The target is the cytotoxic translational repressor of a toxin-antitoxin stability system from Desulfovibrionaceae.

Target (residues written without a prefix): MTFSPKAKKQKTKLPARIAERLDALRIKIEATGPIQSNILHFGRLQGWPGETYHGHLNKGRPTYVVIWQVEKDSVQVVEVIYAGTHEKAPY

Starting antibody Fv (heavy chain H:, light chain L:, each numbered sequentially): VH: EVQLVQSGAEVKKPGSSVKVSCKASGYTFRSSTISWVRQAPGQGLEWMGEILVFFGISYYAQKFQGRVTITADESTSTAYMELSSLRSEDTAVYYCAREIYNGDNLDYWGQGTLVTVSS VL: NFMLTQPHSVSESPGKTVTISCTRSSGSIGDNDVQWYQQRPGSAPTTVIYRNDERPSGVPDRFSGSIDSSSNSASLTISGLKTEDEADYYCQSASSDSEDLVFGGGTKLTVL

Co-folded model of the target and the binder:
């Protein structure tokens, strides 16, 4: 699993606790695939290209969200395309 | 029906450790957060820490940092709290409690486990 | 972190109304939701109010919650007091930074 150049930069600006949870999520996606129905507020983003999913990394404010996308025809290649606050999320 | 069932009461000597279990049923354990809260005799509620089961990540109140370990076993739907270097002031009822989705609300509580630390 | 301060005890007669305060020492009371728990002797706490003013199923509508930004506090109000309401009551909030849960010191309600 990779991070887009933008998401990689966003990760460096996350609070340490949130970055730790993002790393844990990465490990789970690598182990069990992109569908993580047990993460807080998990969903598939309608109207987005391909298989695009999101979830929350915390319950408090500000709320941090992550968006990840499956490469076409390959569930083994997953890219995080956003990691930041819900307010600034591109959806 | 959601239930949290804790292990039985324990009597411990100072300097030892205790490990309390909390078995969850009636919901999807791995999508939950389990908090541990203690109450000394005649005293108020004191938050000790939590485990975010989905992430496998635990957080601890500063007061207990270094003495408490909170873990979970998803295969048995059981959370654990271990408190080391016990002192007489650690005598308390220890509760596990589930945090409901999207909130800081502890909506279901275990029955409590009395831990007595005496010489 | 912050503290939540409650009166040590309150008392009132059956049928009357009591209000229990919960004052936050730093940061805004509105930054995080406030919960209220009832604890009867020998029992685990149970939620009577969550998200500042919402009642779980089974909690009578004579229990209500509110927050007040000007006094930086939350309140639990119990109208039509019954003897069965005699219990300890705790407010609880969370830290935005650490997500630690913070409990108030507790209030003993006596129904005379």
């Amino acid at each position: 699993m990779t991070f887009s150049p933008k998401a990689k930069k966003q990760k460096t600006k996350l609070p340490a606790r949130i970055a730790e949870r993002l790393d844990a999520l990465r490990i789970k996606i690598e182990a069990t695939g992109p569908i993580q129905s047990n993460i807080l507020h998990f969903g598939r983003l309608q109207g987005w290209p391909g298989e695009t999913y999101h979830g929350h990394l915390n319950k408090g404010r500000p709320t941090y969200v992550v968006i990840w996308q499956v490469e076409k025809d390959s569930v083994q290649v997953v890219e995080v395309i956003y990691a930041g606050t819900h307010e600034k999320a591109p959806y | 029906e959601v239930q949290l069932v804790q292990s039985g009461a324990e009597v411990k000597k100072p300097g030892s450790s205790v490990k309390v279990s909390c078995k969850a049923s009636g919901y999807t354990f791995r999508s939950s957060t389990i908090s541990w809260v203690r109450q000394a005799p005649g005293q108020g509620l004191e938050w000790m820490g939590e485990i975010l089961v989905f992430f496998g990540i635990s957080y601890y109140a500063q007061k207990f940092q270094g003495r408490v370990t909170i873990t979970a076993d998803e295969s048995t739907s059981t959370a654990y709290m271990e408190l080391s270097s016990l002192r007489s002031e650690d005598t308390a009822v220890y509760y596990c409690a589930r945090e409901i989705y999207n909130g800081d609300n502890l909506d279901y509580w275990g029955q409590g486990t009395l831990v007595t630390v005496s010489s | 972190n912050f503290m939540l301060t409650q009166p040590h005890s309150v008392s009132e007669s059956p049928g009357k109304t009591v209000t229990i305060s919960c004052t936050r020492s730093s940061g805004s009371i509105g930054d995080n939701d406030v919960q209220w728990y009832q604890q009867r002797p020998g029992s685990a706490p149970t939620t009577v109010i969550y998200r500042n003013d919402e009642r779980p199923s089974g909690v009578p509508d004579r229990f209500s919650g509110s927050i007040d930004s000007s006094s930086n506090s939350a309140s639990l109000t119990i109208s039509g007091l019954k003897t069965e309401d005699e219990a300890d009551y705790y407010c609880q909030s969370a830290s935005s930074d650490s997500e630690d849960l913070v409990f108030g010191g507790g209030t003993k309600l006596t129904v005379l």

Every structure and binding outcome here is a computed prediction, and none is a measurement.

Is the predicted effect of L:glutamate 99 to asparagine on affinity enhancing, neutral or detrimental?

Result: Strongly detrimental, so the start remains the working design. L:Glu99 in CDR-L3 forms a salt bridge with Arg21 on a target helix, while the mutant cannot be placed reliably. Neutral asparagine probably fails to replace that charge pairing.

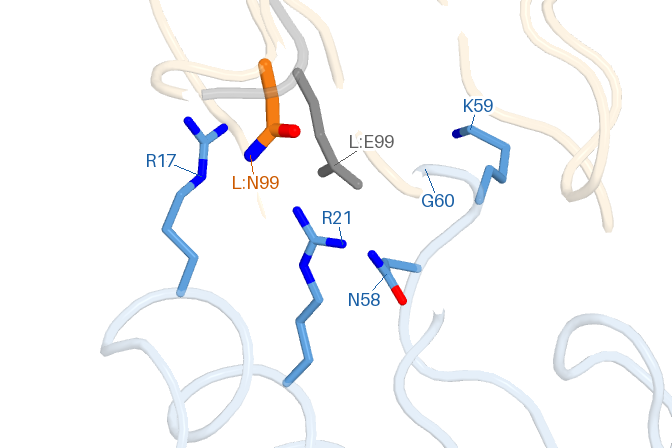
L:glutamate 99 to asparagine, overlaid on the earlier pose near Arg17, Arg21 and Lys59, with the old side chain gray, the new one orange and target residues blue. Each close-up shows one of several predicted models, with close polar atoms joined by dashes; a bond that most other predictions lack is treated as absent in the text.

Is H:phenylalanine 55 to methionine expected to help or harm binding?

Result: It harms predicted binding greatly. H:Phe55 in CDR-H2 rests against Arg21, Ala24, Ile39 and Leu57, and with methionine the binding mode becomes uncertain. This largely nonpolar patch seems to prefer a rigid ring to a flexible chain.

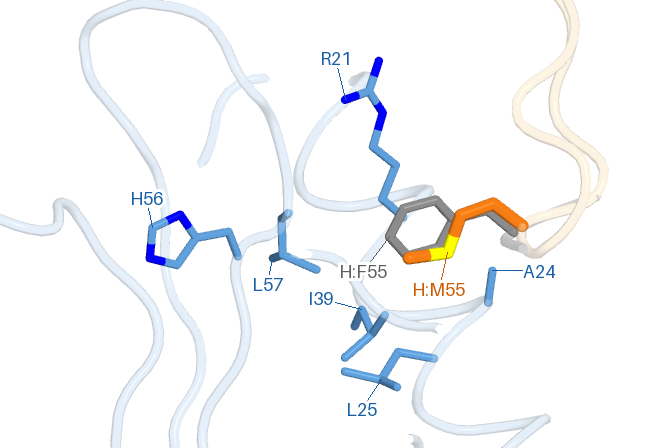
H:phenylalanine 55 to methionine, with Arg21, Ala24, Ile39 and Leu57.

Does the H:leucine 52 to arginine mutant represent an improvement in modelled binding?

Result: No, a large regression. H:Leu52 in CDR-H2 lies against Arg21, and the mutant yields no dependable complex. A longer, positive side chain would plausibly crowd and repel that target arginine.

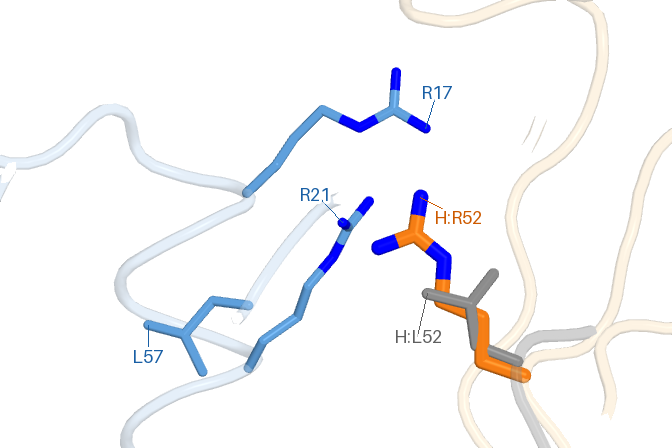
H:leucine 52 to arginine, overlaid on the earlier pose near Arg17, Arg21 and Leu57.

Do H:phenylalanine 55 to tyrosine and H:isoleucine 57 to phenylalanine together weaken or strengthen the predicted association?

Result: They weaken it. In CDR-H2, H:Phe55 covers the patch around Ala24 and H:Ile57 meets Glu20 and Arg21; the mutant's contacts are unresolved. A buried hydroxyl or added bulk could be responsible, but the pair cannot separate them.

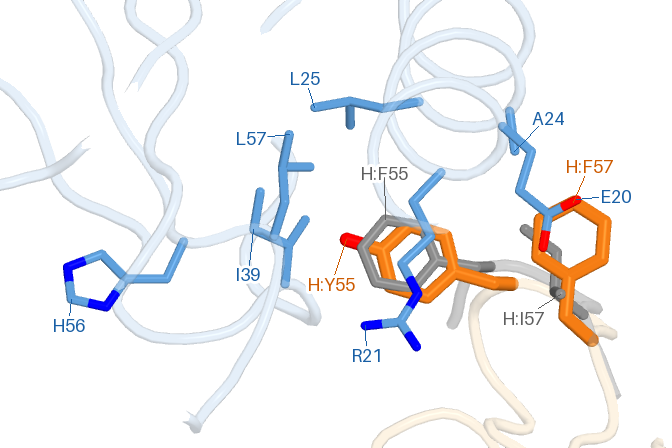
H:phenylalanine 55 to tyrosine and H:isoleucine 57 to phenylalanine, with Glu20, Arg21, Ala24 and Ile39.

How does H:isoleucine 57 to phenylalanine alone look for predicted binding?

Result: Poor; it deteriorates. The fit against Glu20 and Arg21 again gives way to an uncertain pose, perhaps because the ring is too bulky beside the helix. This edit is harmful by itself, leaving the effect of H:Tyr55 unknown.

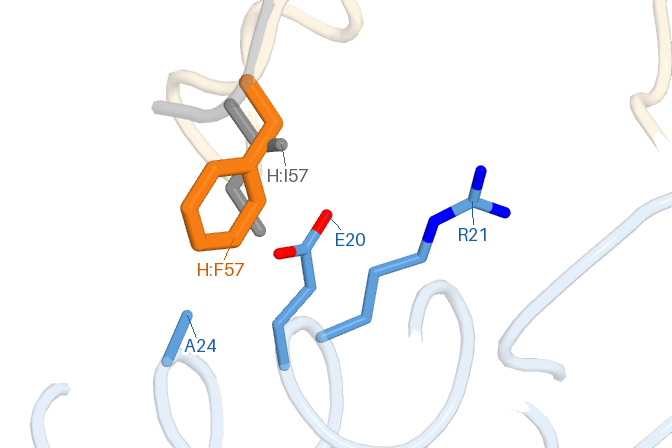
H:isoleucine 57 to phenylalanine, with Glu20, Arg21 and Ala24.

How would you classify the effect of H:phenylalanine 54 to glutamate on computed affinity: enhancing, neutral or detrimental?

Result: Severely detrimental. H:Phe54 in CDR-H2 nestles among Leu25, Lys28, Asn38 and Ile39, with a backbone hydrogen bond to Lys28. The mutant finds no convincing placement, probably because it removes the ring and puts a charge beside nonpolar side chains.

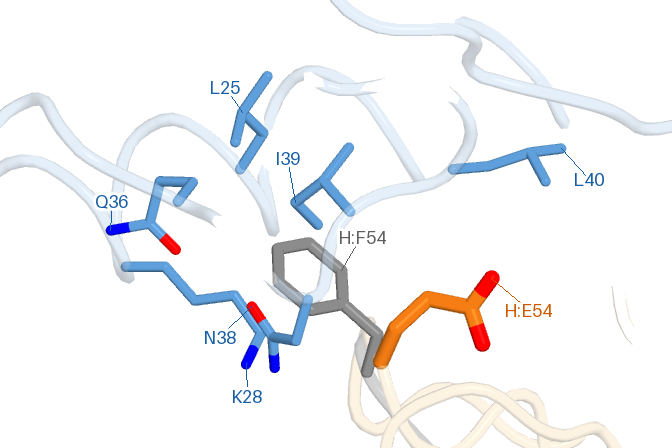
H:phenylalanine 54 to glutamate, with Leu25, Lys28, Asn38 and Ile39.

Plainly, does L:aspartate 97 to isoleucine help or harm predicted binding?

Result: It helps, and joins the working design. L:Asp97 in CDR-L3 only grazes Arg17, and L:Ile97 makes no lasting contact. Elsewhere, H:Ser31 shifts from touching Asn38 to hydrogen bonding with it. These contacts do not clearly explain the gain.

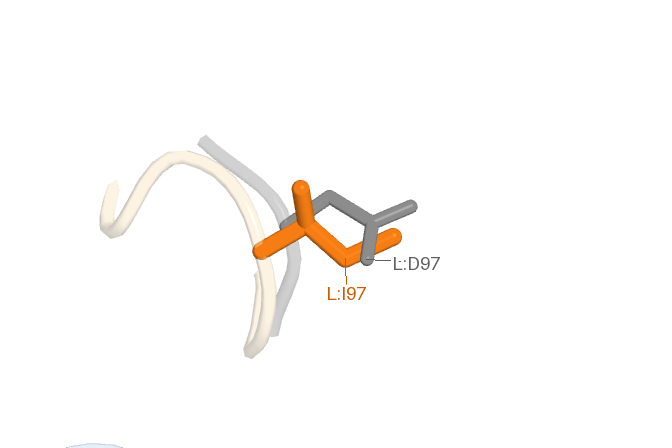
L:aspartate 97 to isoleucine, with no target residue near enough to draw.

Does combining H:tyrosine 101 to methionine with H:asparagine 102 to glutamate improve modelled binding?

Result: Yes, an improvement, and both edits are kept. In CDR-H3, H:Tyr101 leans on Leu40, whereas H:Met101 merely brushes Leu40 and Lys59. Position H:102 has no stable contact just before or after, and H:Ser31 returns to simply touching Asn38. The contacts leave the gain unexplained, and neither edit can be credited alone.

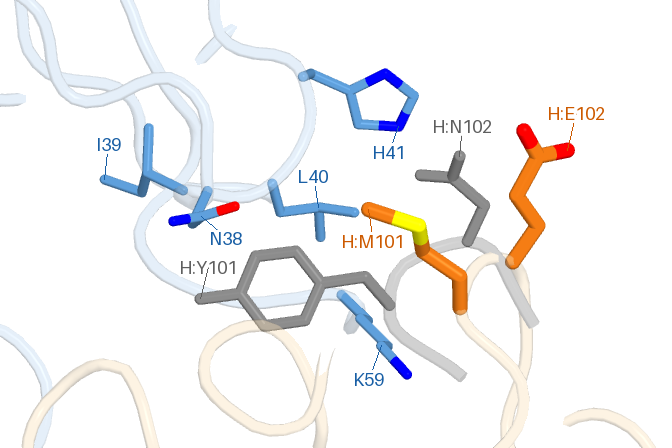
H:tyrosine 101 to methionine and H:asparagine 102 to glutamate, with Leu40, His41 and Lys59.

Does H:phenylalanine 54 to isoleucine weaken or strengthen the computed association?

Result: It weakens it. H:Ile54 retains the backbone hydrogen bond to Lys28 and the contacts with Lys28, Asn38 and Ile39, but loses Leu25. Nonpolar character alone seems insufficient without the ring's reach.

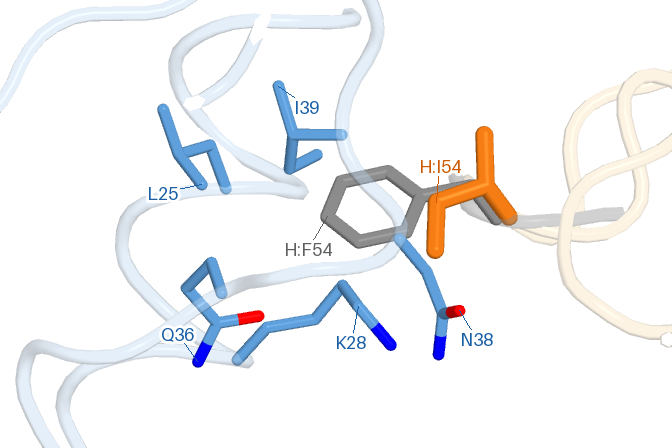
H:phenylalanine 54 to isoleucine, with Leu25, Lys28, Asn38 and Ile39.

How do H:serine 31 to leucine and H:tyrosine 59 to serine together look for predicted binding?

Result: Very poor; it deteriorates sharply. H:Ser31 in CDR-H1 touches Asn38, while H:Tyr59 in CDR-H2 lies along Arg17 and Arg21 and hydrogen bonds to the latter. The mutant has no trustworthy pose. Losing a ring suited to flat arginine groups is a plausible cause, although crowding by leucine may contribute.

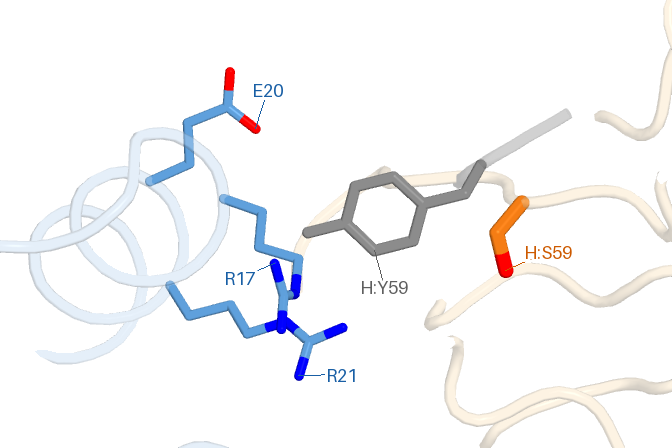
H:tyrosine 59 to serine, with Arg17, Glu20 and Arg21.

Is H:isoleucine 57 to arginine, paired with L:asparagine 32 to tyrosine, enhancing, neutral or detrimental for expected affinity?

Result: Highly detrimental. H:Ile57 sits against Glu20 and Arg21, L:Asn32 in CDR-L1 has no consistent target partner, and the mutant's placement is unclear. Arginine might pair with Glu20, but its length and repulsion from Arg21 may outweigh that. The tyrosine's share is unknown.

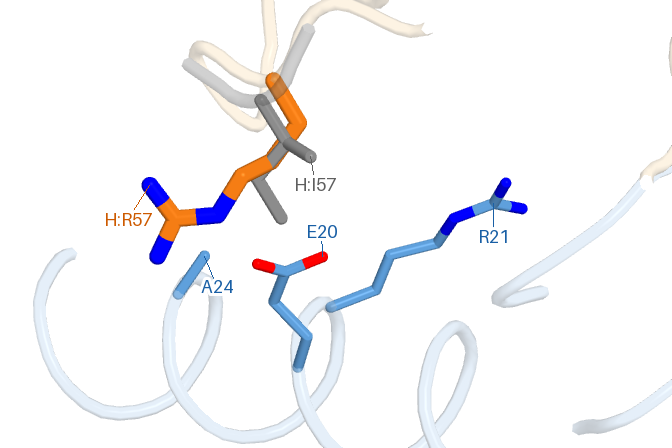
H:isoleucine 57 to arginine, with Glu20, Arg21 and Ala24.

Does H:methionine 101 to threonine help or harm modelled binding?

Result: Neither, really, so the working design keeps methionine. Both residues only skim Leu40 and Lys59, suggesting that this CDR-H3 position is tolerant. H:Ser31 trades simple contact with Asn38 for hydrogen bonds to its side chain and backbone, without evident benefit.

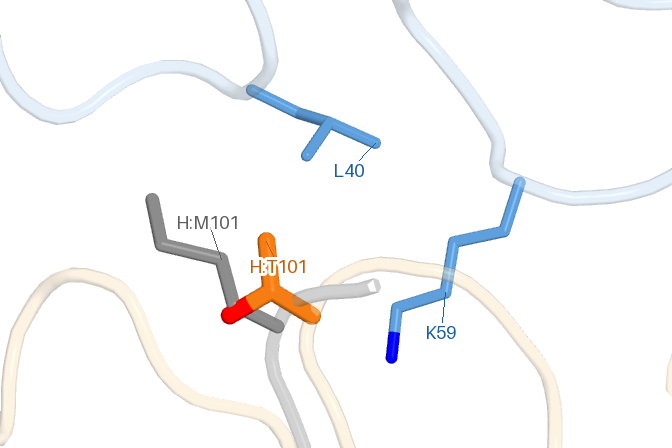
H:methionine 101 to threonine, with Leu40 and Lys59.

Does the H:arginine 30 to serine mutant represent an improvement in predicted binding?

Result: Yes, and it becomes the working design. Both residues at this CDR-H1 position touch Asn38. Elsewhere, framework residue H:Glu74 gains a salt bridge with Lys28 and H:Glu102 settles against His41, while H:Ser31 loses its close packing with Asn38. Removing a long, positive side chain may let the neighbouring surface approach Lys28 more easily.

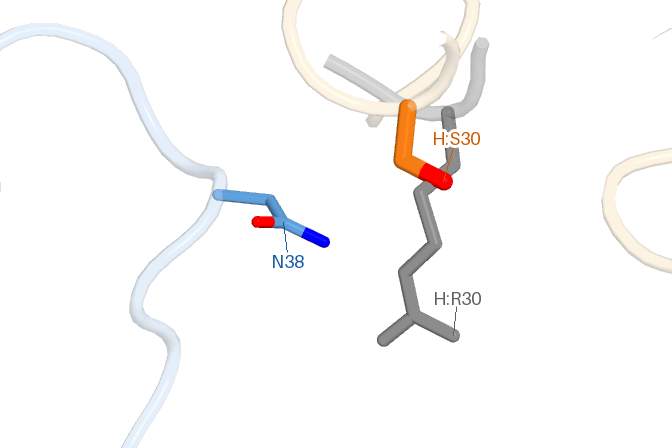
H:arginine 30 to serine, with Asn38.

In this working design, does H:isoleucine 57 to phenylalanine weaken or strengthen the predicted association?

Result: It weakens it, as before. H:Phe57 keeps Glu20 and Arg21 and reaches Ala24, but H:Phe55 loses Ala24 and H:Phe54 loses a contact with Gln36. New hydrogen bonds from H:Ser30 to Asn38 and H:Tyr59 to Glu20 do not compensate. The added ring appears to displace its aromatic neighbours.

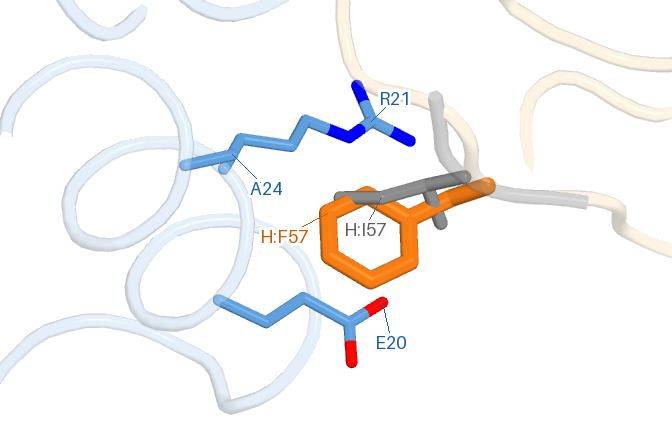
H:isoleucine 57 to phenylalanine, beside Glu20, Arg21 and Ala24.

How does H:phenylalanine 54 to leucine look for computed binding?

Result: Very poor; it falls steeply. H:Leu54 still meets Lys28, Asn38 and Ile39, but loses Leu25, Gln36 and the backbone hydrogen bond to Lys28. The salt bridge from H:Glu74 also disappears. Like isoleucine, leucine seems too short to span this site.

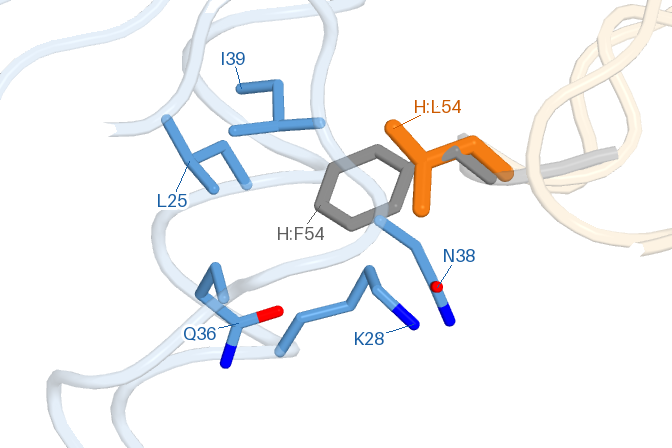
H:phenylalanine 54 to leucine, with Leu25, Lys28, Gln36, Asn38 and Ile39.

The best design overall carries L:aspartate 97 to isoleucine, H:tyrosine 101 to methionine, H:asparagine 102 to glutamate and H:arginine 30 to serine. It is predicted to bind far better than the start, with moderate confidence in the modelled interface.

Its sequence: VH: EVQLVQSGAEVKKPGSSVKVSCKASGYTFSSSTISWVRQAPGQGLEWMGEILVFFGISYYAQKFQGRVTITADESTSTAYMELSSLRSEDTAVYYCAREIMEGDNLDYWGQGTLVTVSS VL: NFMLTQPHSVSESPGKTVTISCTRSSGSIGDNDVQWYQQRPGSAPTTVIYRNDERPSGVPDRFSGSIDSSSNSASLTISGLKTEDEADYYCQSASSISEDLVFGGGTKLTVL

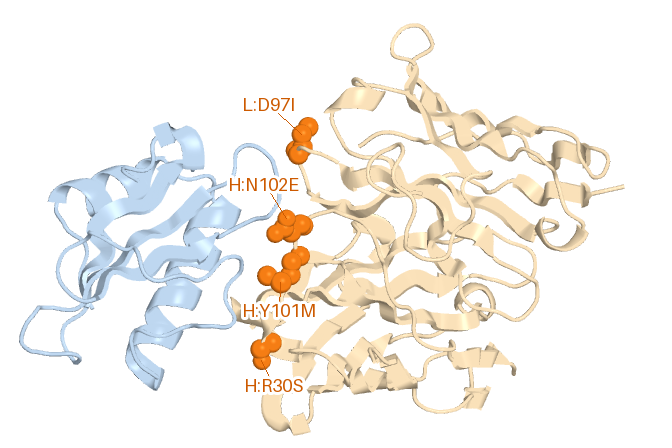
The whole final complex, with the target pale blue, the binder pale orange and side chains that differ from the start as orange spheres.

The predictions favor a binder whose CDR-H2 carries the interface. Phenylalanine is preferred at H:54, reaching from Leu25 to the Asn38 loop, and at H:55, covering Ala24, Ile39 and Leu57. Around Arg21, the favored arrangement combines aliphatic H:Leu52 and H:Ile57, aromatic H:Tyr59 and the negative charge of L:Glu99. Other glutamates complete the modelled site: H:Glu74 pairs with Lys28, H:Glu99 pairs with Lys59, and H:Glu102 hydrogen bonds to His41.

The predicted gains lie around this core: a small serine at H:30, isoleucine over aspartate at L:97, and H:Met101 together with H:Glu102, although threonine serves about as well at H:101. The models argue against replacing the rings at H:54 or H:55 with nonaromatic side chains, enlarging H:57, removing the charge at L:99, or placing arginine beside the target's Arg21.